A nanobody against a PqqD family protein

Target, PqqD family protein from Bacteria candidate phyla: MEESFKPRISCRFKIRQDIESWIGFFETRGVLTFNEAGAFIAGQMEGGKTIRQIGEAAKDRFPNMEDPMNEVISIAEQLKEAGLFE
Starting nanobody, numbered sequentially along the chain: QVQLVESGGGLVQPGGSLRLSCAASGFTIYDYNMYWVRQAPGKGPEWLSHMSAYTDSTKYTDSVKGRFTISRDNAKNTLYLQMNSLKPDDTAVYYCVAAEDGLVSPLYWGQGTQVTVSS

This is the structural model for those sequences.
Amino acid sequence: MEESFKPRISCRFKIRQDIESWIGFFETRGVLTFNEAGAFIAGQMEGGKTIRQIGEAAKDRFPNMEDPMNEVISIAEQLKEAGLFE
Amino acid sequence: QVQLVESGGGLVQPGGSLRLSCAASGFTIYDYNMYWVRQAPGKGPEWLSHMSAYTDSTKYTDSVKGRFTISRDNAKNTLYLQMNSLKPDDTAVYYCVAAEDGLVSPLYWGQGTQVTVSS
């Protein structure tokens, strides 16, 4: 996936924190979980930021993350495979 | 292949108790975040309880705290929900749900077991 790509999560997919877990809902059914860093990264995928920009934001927010670019690409690829992009 | 099979649902009077079981196969439940979720007719899903992967840490939503207890038997690869002091509002389909730890992980759902609390 190219660093210049601007991922946009479907408007039917929502991420909500419940009982200390981050749950991604497609319409009404929970389909994914995230940890805190994963929820932050997915939340940046609103169509206005490139993969590179999201990676920079993740590094700023989570400075101990070893490879922010690779983690952003991994999450984006999983969301795309699950059919959760617009 | 990950599978979750709930059992132990049924009809019970208000004030009664039930114990739900969730038999897991294709993975070790100790390694997964395990949840109980219920859905009443015409309502959205309610996430009731969580047992953390690799720990005995548990969390409960306020509506069941003190009445429901999540537990895990690693030898039987089975998750339990002990439900006490049942009320008509507890009537729902109850689901066992599992996910690995990670930045993002899929949720695996059981088929659900019906619990009906009625006089």

Every structure and every gain or loss of binding described here is computed, and nothing has been measured in a laboratory.

1. Problem: L103 and S105 both sit in CDR3, the nanobody's third binding loop. What happens in the mutant L103->K with S105->Y? Solution: It is predicted to bind worse than the starting design, which stays the best design so far. L103 lies against the target's N35, A37, G38, E71 and I75. K103 keeps only E71 and I75 from that group, though it adds a salt bridge with E71 and an H-bond to S74. Y105 keeps the backbone H-bond with T33 that S105 makes. Perhaps the charged lysine suits this patch less than a greasy leucine does, but the two mutations are not separated.

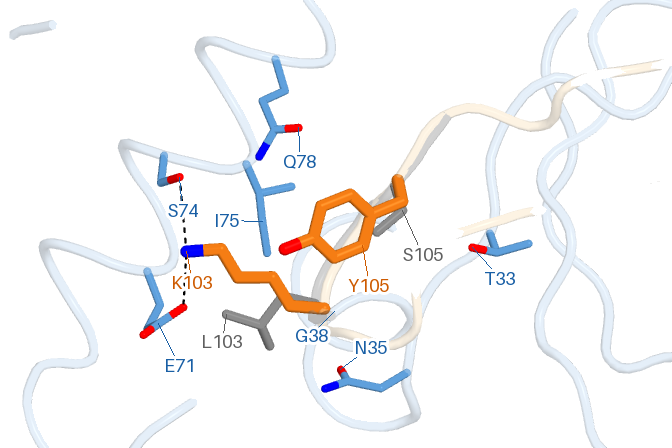
Close-up of L103->K and S105->Y, with the old side chains gray, the new ones orange and the target's residues, including N35, E71, S74 and I75, blue. Only one of the repeated predictions is pictured each time, with dashes for its possible hydrogen bonds; a bond that most other predictions lack is treated as absent in the text.

2. Problem: Still in CDR3, what do E100->D and S105->G do together? Solution: This mutant is much less likely to bind, by the model, and is not carried forward. The contacts hardly show why. E100 only grazes the target's T33, and D100 does the same. G105 keeps the backbone H-bond with T33, and the binder's K59 even gains contact with the target's I19. The listed contacts leave this large drop unexplained.

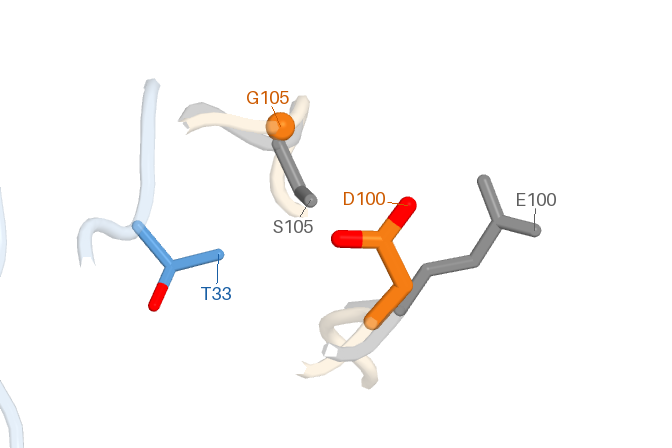
Close-up of S105->G and E100->D beside the target's T33.

3. Problem: Can two neighbours in CDR3 both become aromatic, as L103->Y and V104->F? Solution: The pair scores far below the best design so far, which is kept. Y103 still lies against the target's N35, A37, G38 and E71, but it loses I75 and the backbone H-bond with N35. F104 keeps V104's contacts with L32, F34, I75 and Q78 and also reaches L79. One possible reading is that the bulk of phenylalanine disturbs the loop, so that extra contact comes at a cost.

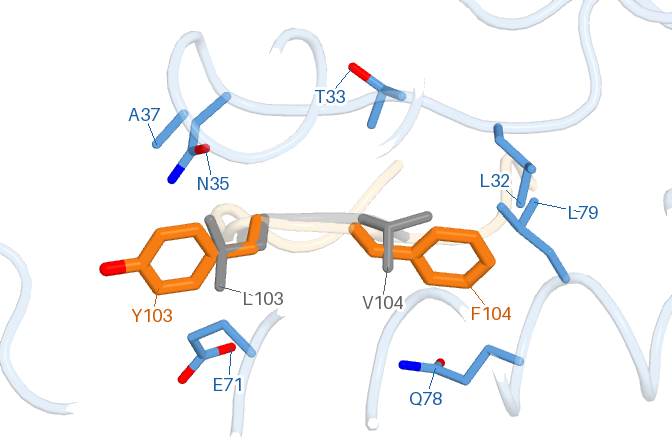
Close-up of L103->Y and V104->F with the target's L32, N35, A37, E71, Q78 and L79.

4. Problem: What follows from four mutations at once, Y35->F in CDR1 and A99->S, E100->K and L107->Y in CDR3? Solution: The mutant is predicted to bind far worse, and the starting design remains the best. F35 loses Y35's H-bond to the target's S21 and its contact there. S99 has only a faint touch on T33, where A99 sat firmly, and K100 is as marginal as E100 was. Y107 keeps L107's neighbours G30, V31, L32 and T33, keeps the backbone H-bond with V31, and adds I23. Meanwhile the binder's W47 loses D18, I23 and F25. The larger tyrosine may crowd W47 out, though four mutations share the blame.

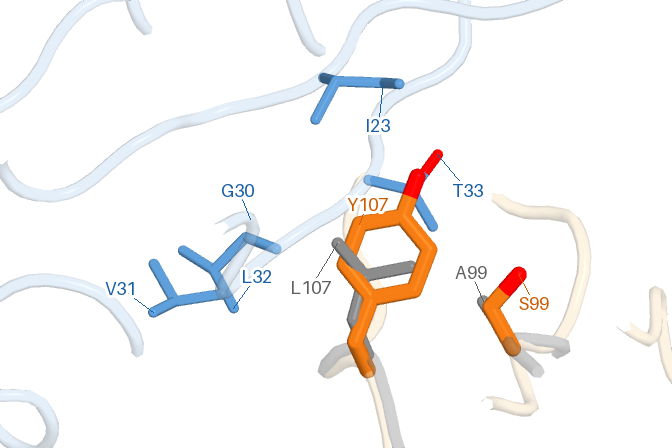
Close-up of L107->Y and A99->S with the target's I23, G30, V31, L32 and T33.

5. Problem: What does S105->G do by itself? Solution: It is predicted to be harmful, though less so than when E100->D came with it, and it is dropped. G105 still makes the backbone H-bond with the target's T33. K59 gains contact with I19, while the binder's W109 loses its contact with G30. Glycine has no side chain, which may leave the loop less well held. Since this mutation alone does less damage, E100->D probably added to the loss in the earlier pair.

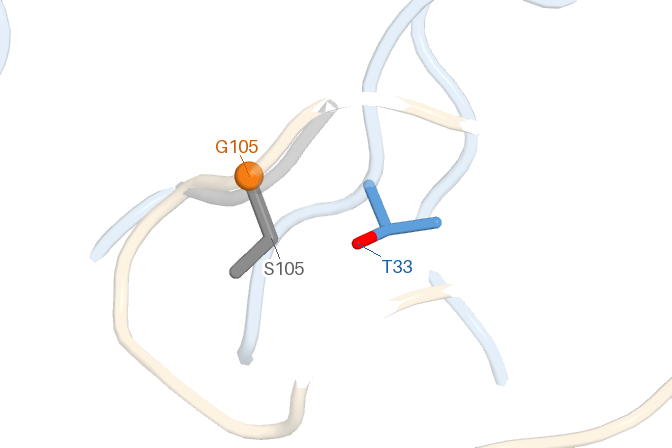
Close-up of S105->G beside the target's T33.

6. Problem: How does the loop take two asparagines, G102->N and L107->N? Solution: The mutant scores below the best design so far and is set aside. G102 makes a backbone H-bond with the target's N35, and N102 has only weak contact with F34 and N35. N107 keeps the backbone H-bond with V31, and its side chain adds H-bonds to T33 and to the backbones of G30, L32 and T33. It no longer lies against G30 or T33, and W47 loses F25. A polar side chain may be a poor trade for leucine here, but the loss at 102 could matter as much.

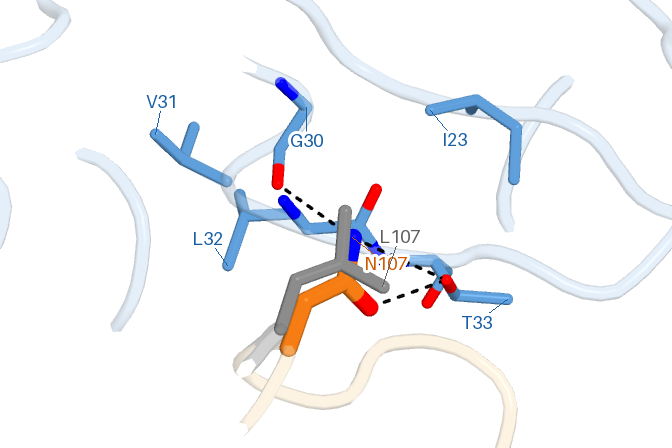
Close-up of L107->N with the target's I23, G30, V31, L32 and T33.

7. Problem: What if L103 is trimmed to valine and S105 becomes histidine, L103->V with S105->H? Solution: The pair is predicted to be harmless, about level with the best design so far, and is not adopted. V103 keeps the backbone H-bond with the target's N35 and contact with N35 and I75, but gives up A37, G38 and E71. H105 keeps the backbone H-bond with T33, and V104 loses Q78. Valine is smaller but still nonpolar, which may be why so little is lost.

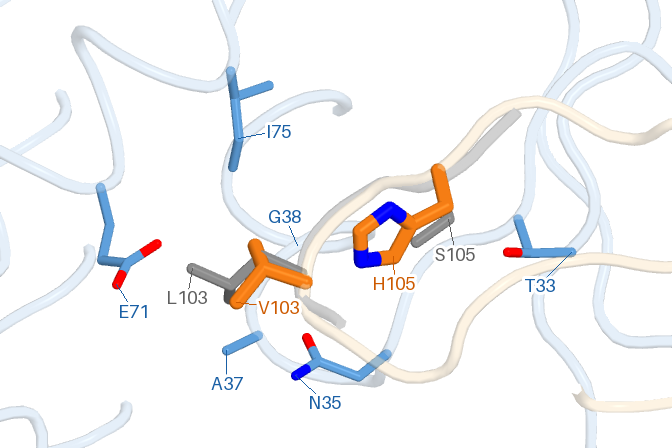
Close-up of L103->V and S105->H with the target's T33, N35, A37, G38, E71 and I75.

8. Problem: What does L107->Y do without companions? Solution: By the model it is much less likely to bind, so L107 stays. L107 touches the target's G30, V31, L32 and T33 and shares a backbone H-bond with V31. With Y107, the model finds no placement it can trust, so there are no new contacts to compare. Tyrosine is larger and more polar than leucine, and this site may have little room for either change.

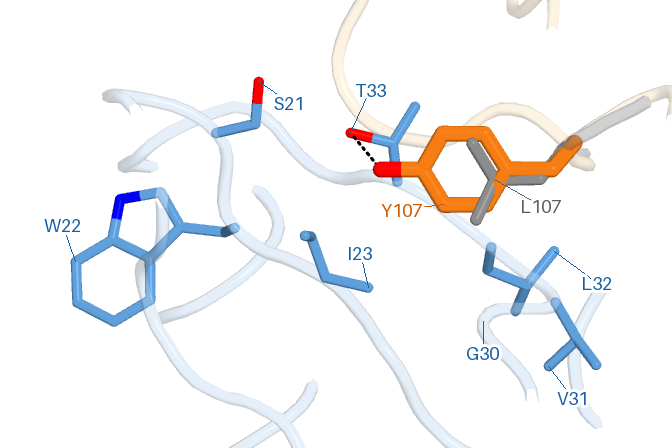
Close-up of L107->Y with the target's S21, W22, I23, G30, V31, L32 and T33.

9. Problem: Could a greasy residue serve at 105, as in S105->L? Solution: No; this single mutation is predicted to bind far worse and is not kept. S105 offers a backbone H-bond to the target's T33, and the model cannot place the leucine version with any assurance. Swapping a small polar side chain for a larger nonpolar one may be what the site resists.

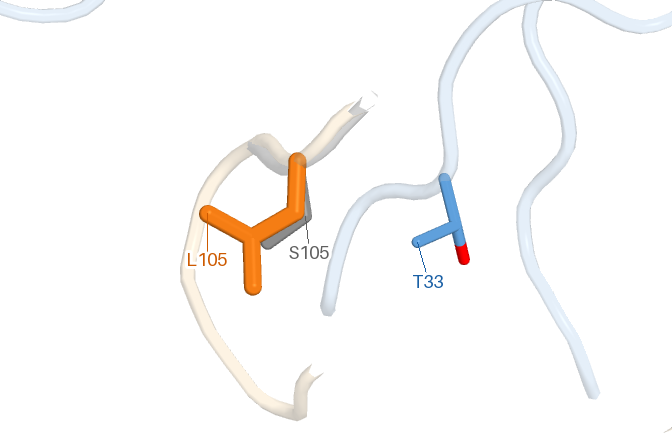
Close-up of S105->L beside the target's T33.

10. Problem: What do two tryptophans do, Y35->W in CDR1 and L107->W in CDR3? Solution: The mutant falls far below the best design so far, which is unchanged. Y35 makes an H-bond to the target's S21 and rests against it, while L107 covers G30 to T33. Neither tryptophan gets a dependable predicted position. Tryptophan is the bulkiest side chain, so too much size at one or both sites is a fair guess.

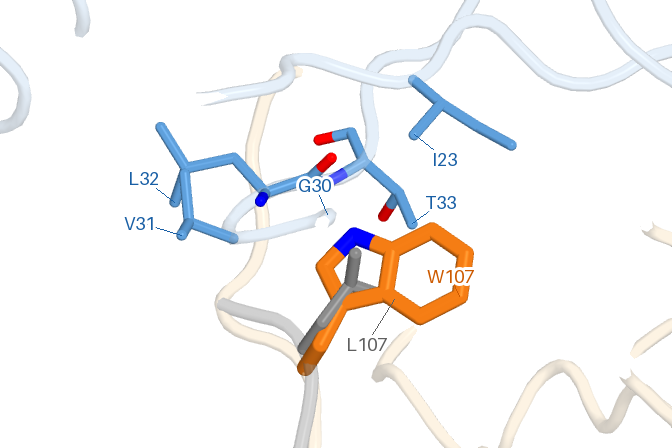
Close-up of L107->W with the target's I23, G30, V31, L32 and T33.

11. Problem: What about proline at the same CDR3 serine, S105->P? Solution: It is predicted to be very harmful, and S105 is retained. The serine's known contact is its backbone H-bond with the target's T33, and the proline mutant has no trustworthy modelled pose. Proline's ring stiffens the backbone, which may upset this pairing.

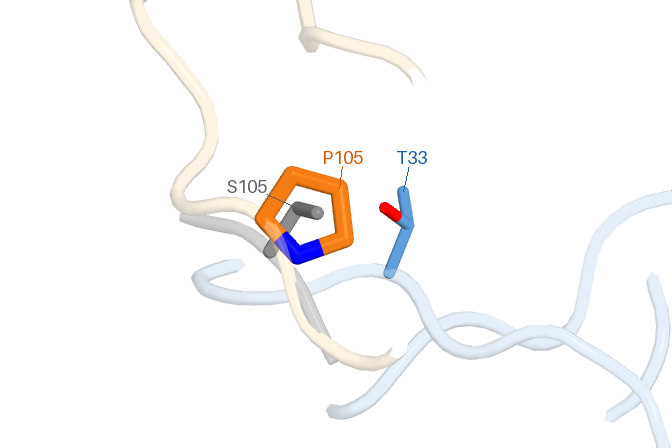
Close-up of S105->P beside the target's T33.

12. Problem: What is the result of Y35->N in CDR1 with L103->A, V104->T and P106->L in CDR3? Solution: The mutant is predicted to bind worse, and nothing is carried forward. N35 loses the target's S21. A103 keeps only the backbone H-bond with N35, and T104 loses I75. L106 settles against L32, P45 gains F25 and a backbone H-bond to R16, and H50 gains E20. Against that, K59 loses its salt bridge with E20 and G102 its backbone H-bond with N35. Less nonpolar surface at 103 may contribute, but the mutations cannot be told apart.

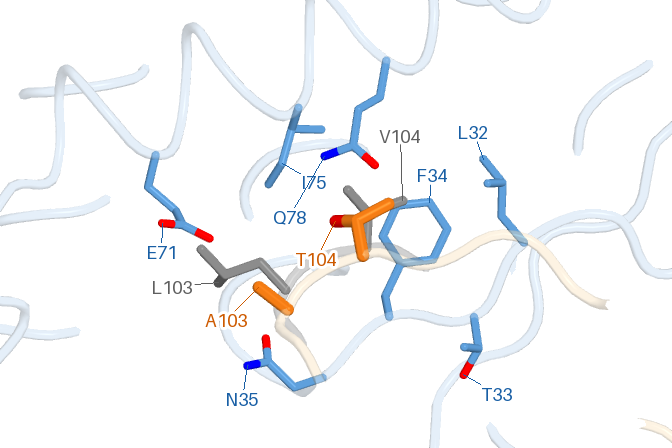
Close-up of L103->A and V104->T with the target's L32, T33, F34, N35, E71, I75 and Q78.

13. Problem: Does Y35 need its hydroxyl? Test Y35->F, together with P106->L. Solution: The mutant is about as likely to bind, by the model, as the best design so far, which stays in place. F35 loses the H-bond to the target's S21 but still rests against that residue. L106, like P106, only skims V31 and L32. At 35, the aromatic ring may count for more than the hydroxyl.

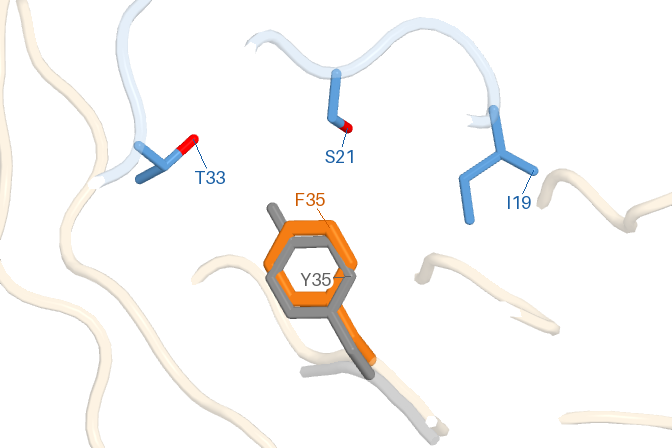
Close-up of Y35->F with the target's I19, S21 and T33.

14. Problem: What do Y35->E, S105->D, P106->T and L107->K do as a set? Solution: They are predicted to be severely harmful together, and all are dropped. The original residues give contact with the target's S21, a backbone H-bond with T33, slight touches on V31 and L32, and L107's cover over G30 to T33. No reliable pose replaces these. Three new charges, one of them in place of the nonpolar L107, may be hard to accommodate.

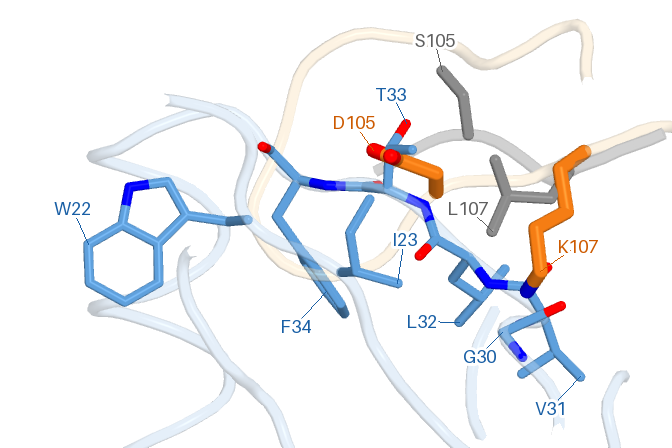
Close-up of L107->K and S105->D, the mutant laid onto the earlier design's pose, with target residues from W22 to F34.

15. Problem: Can CDR3 take two prolines in a row, L103->P and V104->P? Solution: The mutant scores below the best design so far, which is kept. P103 touches the target's F34 and N35 but loses A37, G38, E71, I75 and the backbone H-bond with N35. P104 holds F34 and Q78 and loses L32 and I75. G102 also loses its backbone H-bond with N35. Two rigid residues may keep the loop from following the target.

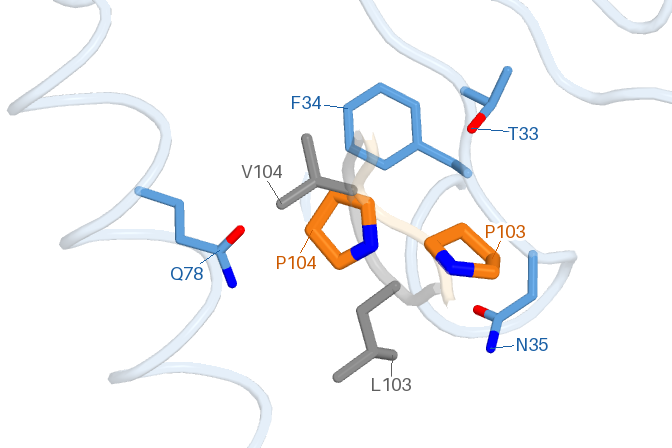
Close-up of L103->P and V104->P, the old binder laid onto the new pose, with the target's T33, F34, N35 and Q78.

16. Problem: What if L103->Y is paired with P106->R instead of a change at 104? Solution: This mutant is predicted to bind better, and it becomes the best design so far. Y103 keeps the backbone H-bond with the target's N35 and all of L103's neighbours, and adds M65. R106 has the same marginal contact with V31 and L32 as P106. The larger aromatic side chain may cover more of the target, though P106->R could also contribute.

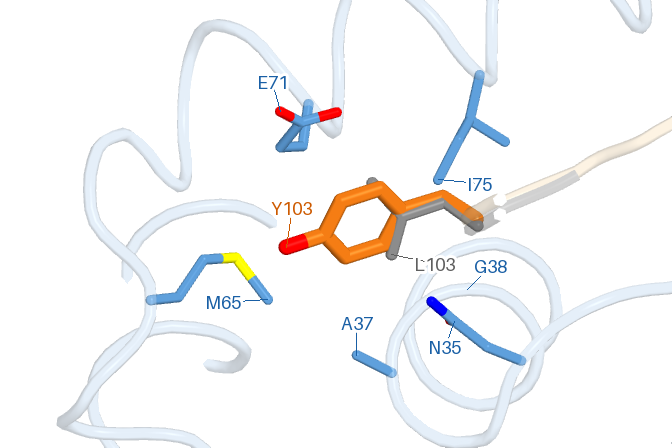
Close-up of L103->Y with the target's N35, A37, G38, M65, E71 and I75.

17. Problem: Starting from Y103 and R106, what do Y32->W in CDR1, T55->S in CDR2, and V104->A and R106->I in CDR3 do? Solution: The mutant scores above its parent, and all four mutations are carried forward. The contacts do not explain the gain. Positions 32 and 55 have no steady contact with the target before or after, and I106 touches V31 and L32 as lightly as R106. A104 keeps F34 but loses L32, I75 and Q78. No single mutation can be credited.

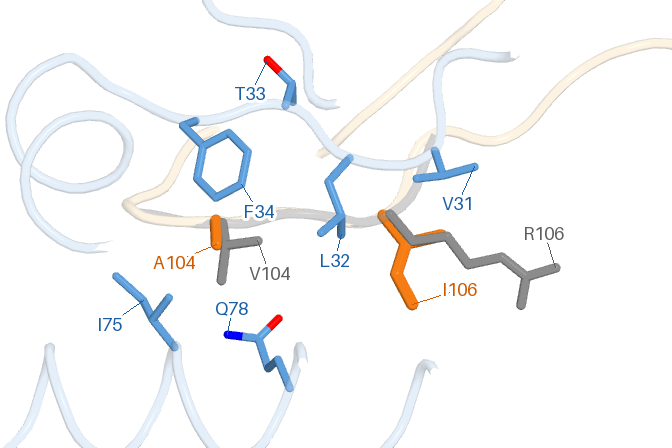
Close-up of V104->A and R106->I with the target's V31, L32, T33, F34, I75 and Q78.

18. Problem: K59, in CDR2, forms a salt bridge with the target's E20. What happens in K59->V? Solution: The mutation is predicted to be helpful, and it is kept. V59 gives up the salt bridge but still rests against I19 and E20. Elsewhere, Y35 gains contact with T33, and the side chain of H50 gains an H-bond to the backbone of I19. A compact nonpolar residue may suit I19 well enough to outweigh the lost charge pairing. As the only change, it gets the credit for the gain.

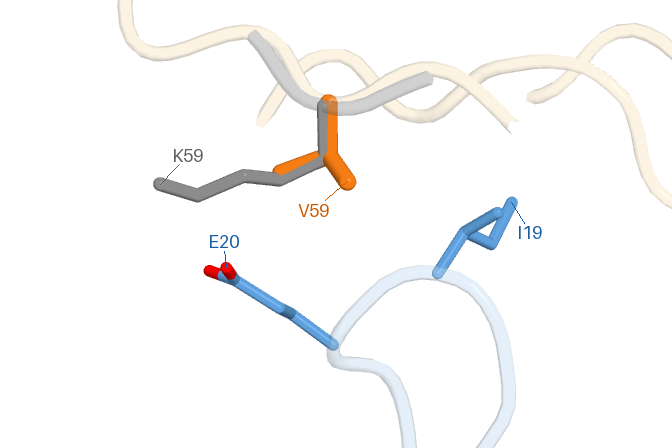
Close-up of K59->V with the target's I19 and E20.

The overall best is this last mutant, predicted to bind far better than the starting design: QVQLVESGGGLVQPGGSLRLSCAASGFTIYDWNMYWVRQAPGKGPEWLSHMSAYSDSTVYTDSVKGRFTISRDNAKNTLYLQMNSLKPDDTAVYYCVAAEDGYASILYWGQGTQVTVSS

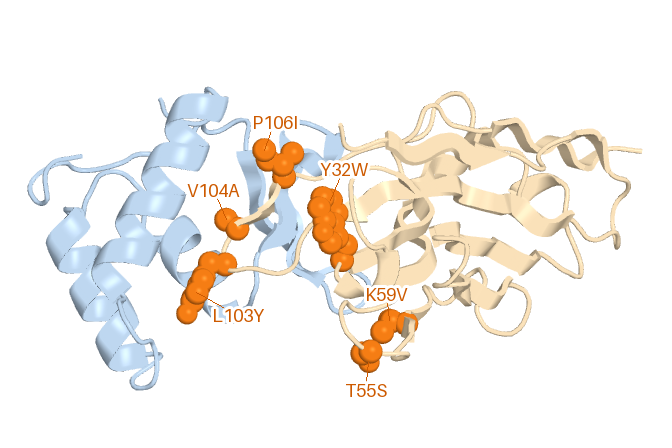
The whole final complex, with the target pale blue, the binder pale orange and the side chains that differ from the start shown as orange spheres.

What does this target want from a binder? The predictions favor a CDR3 that runs along the target's stretch from G30 to N35, with backbone H-bonds from positions 102, 103, 105 and 107. At 107, keep leucine: tyrosine alone is predicted to do great harm, and asparagine, tryptophan and lysine appear only in mutants that lose. At 105, keep serine. Glycine, leucine and proline each lose on their own, while histidine passes when paired with L103->V. At 103, a large side chain that keeps the backbone H-bond with N35 looks best, and tyrosine is in the final design. Its success depends on company, since it fails beside F104. At 104, small alanine is part of a gain, while phenylalanine, threonine and proline occur only in losing combinations. At 35, tyrosine is the safe choice and phenylalanine seems tolerable. At 59, valine is favored over lysine, the clearest single gain. Position 106 seems forgiving, though it was never tested alone. Avoid bulk or charge at 107 and proline at 105, and do not count on an added H-bond or salt bridge to make up for a poorer fit.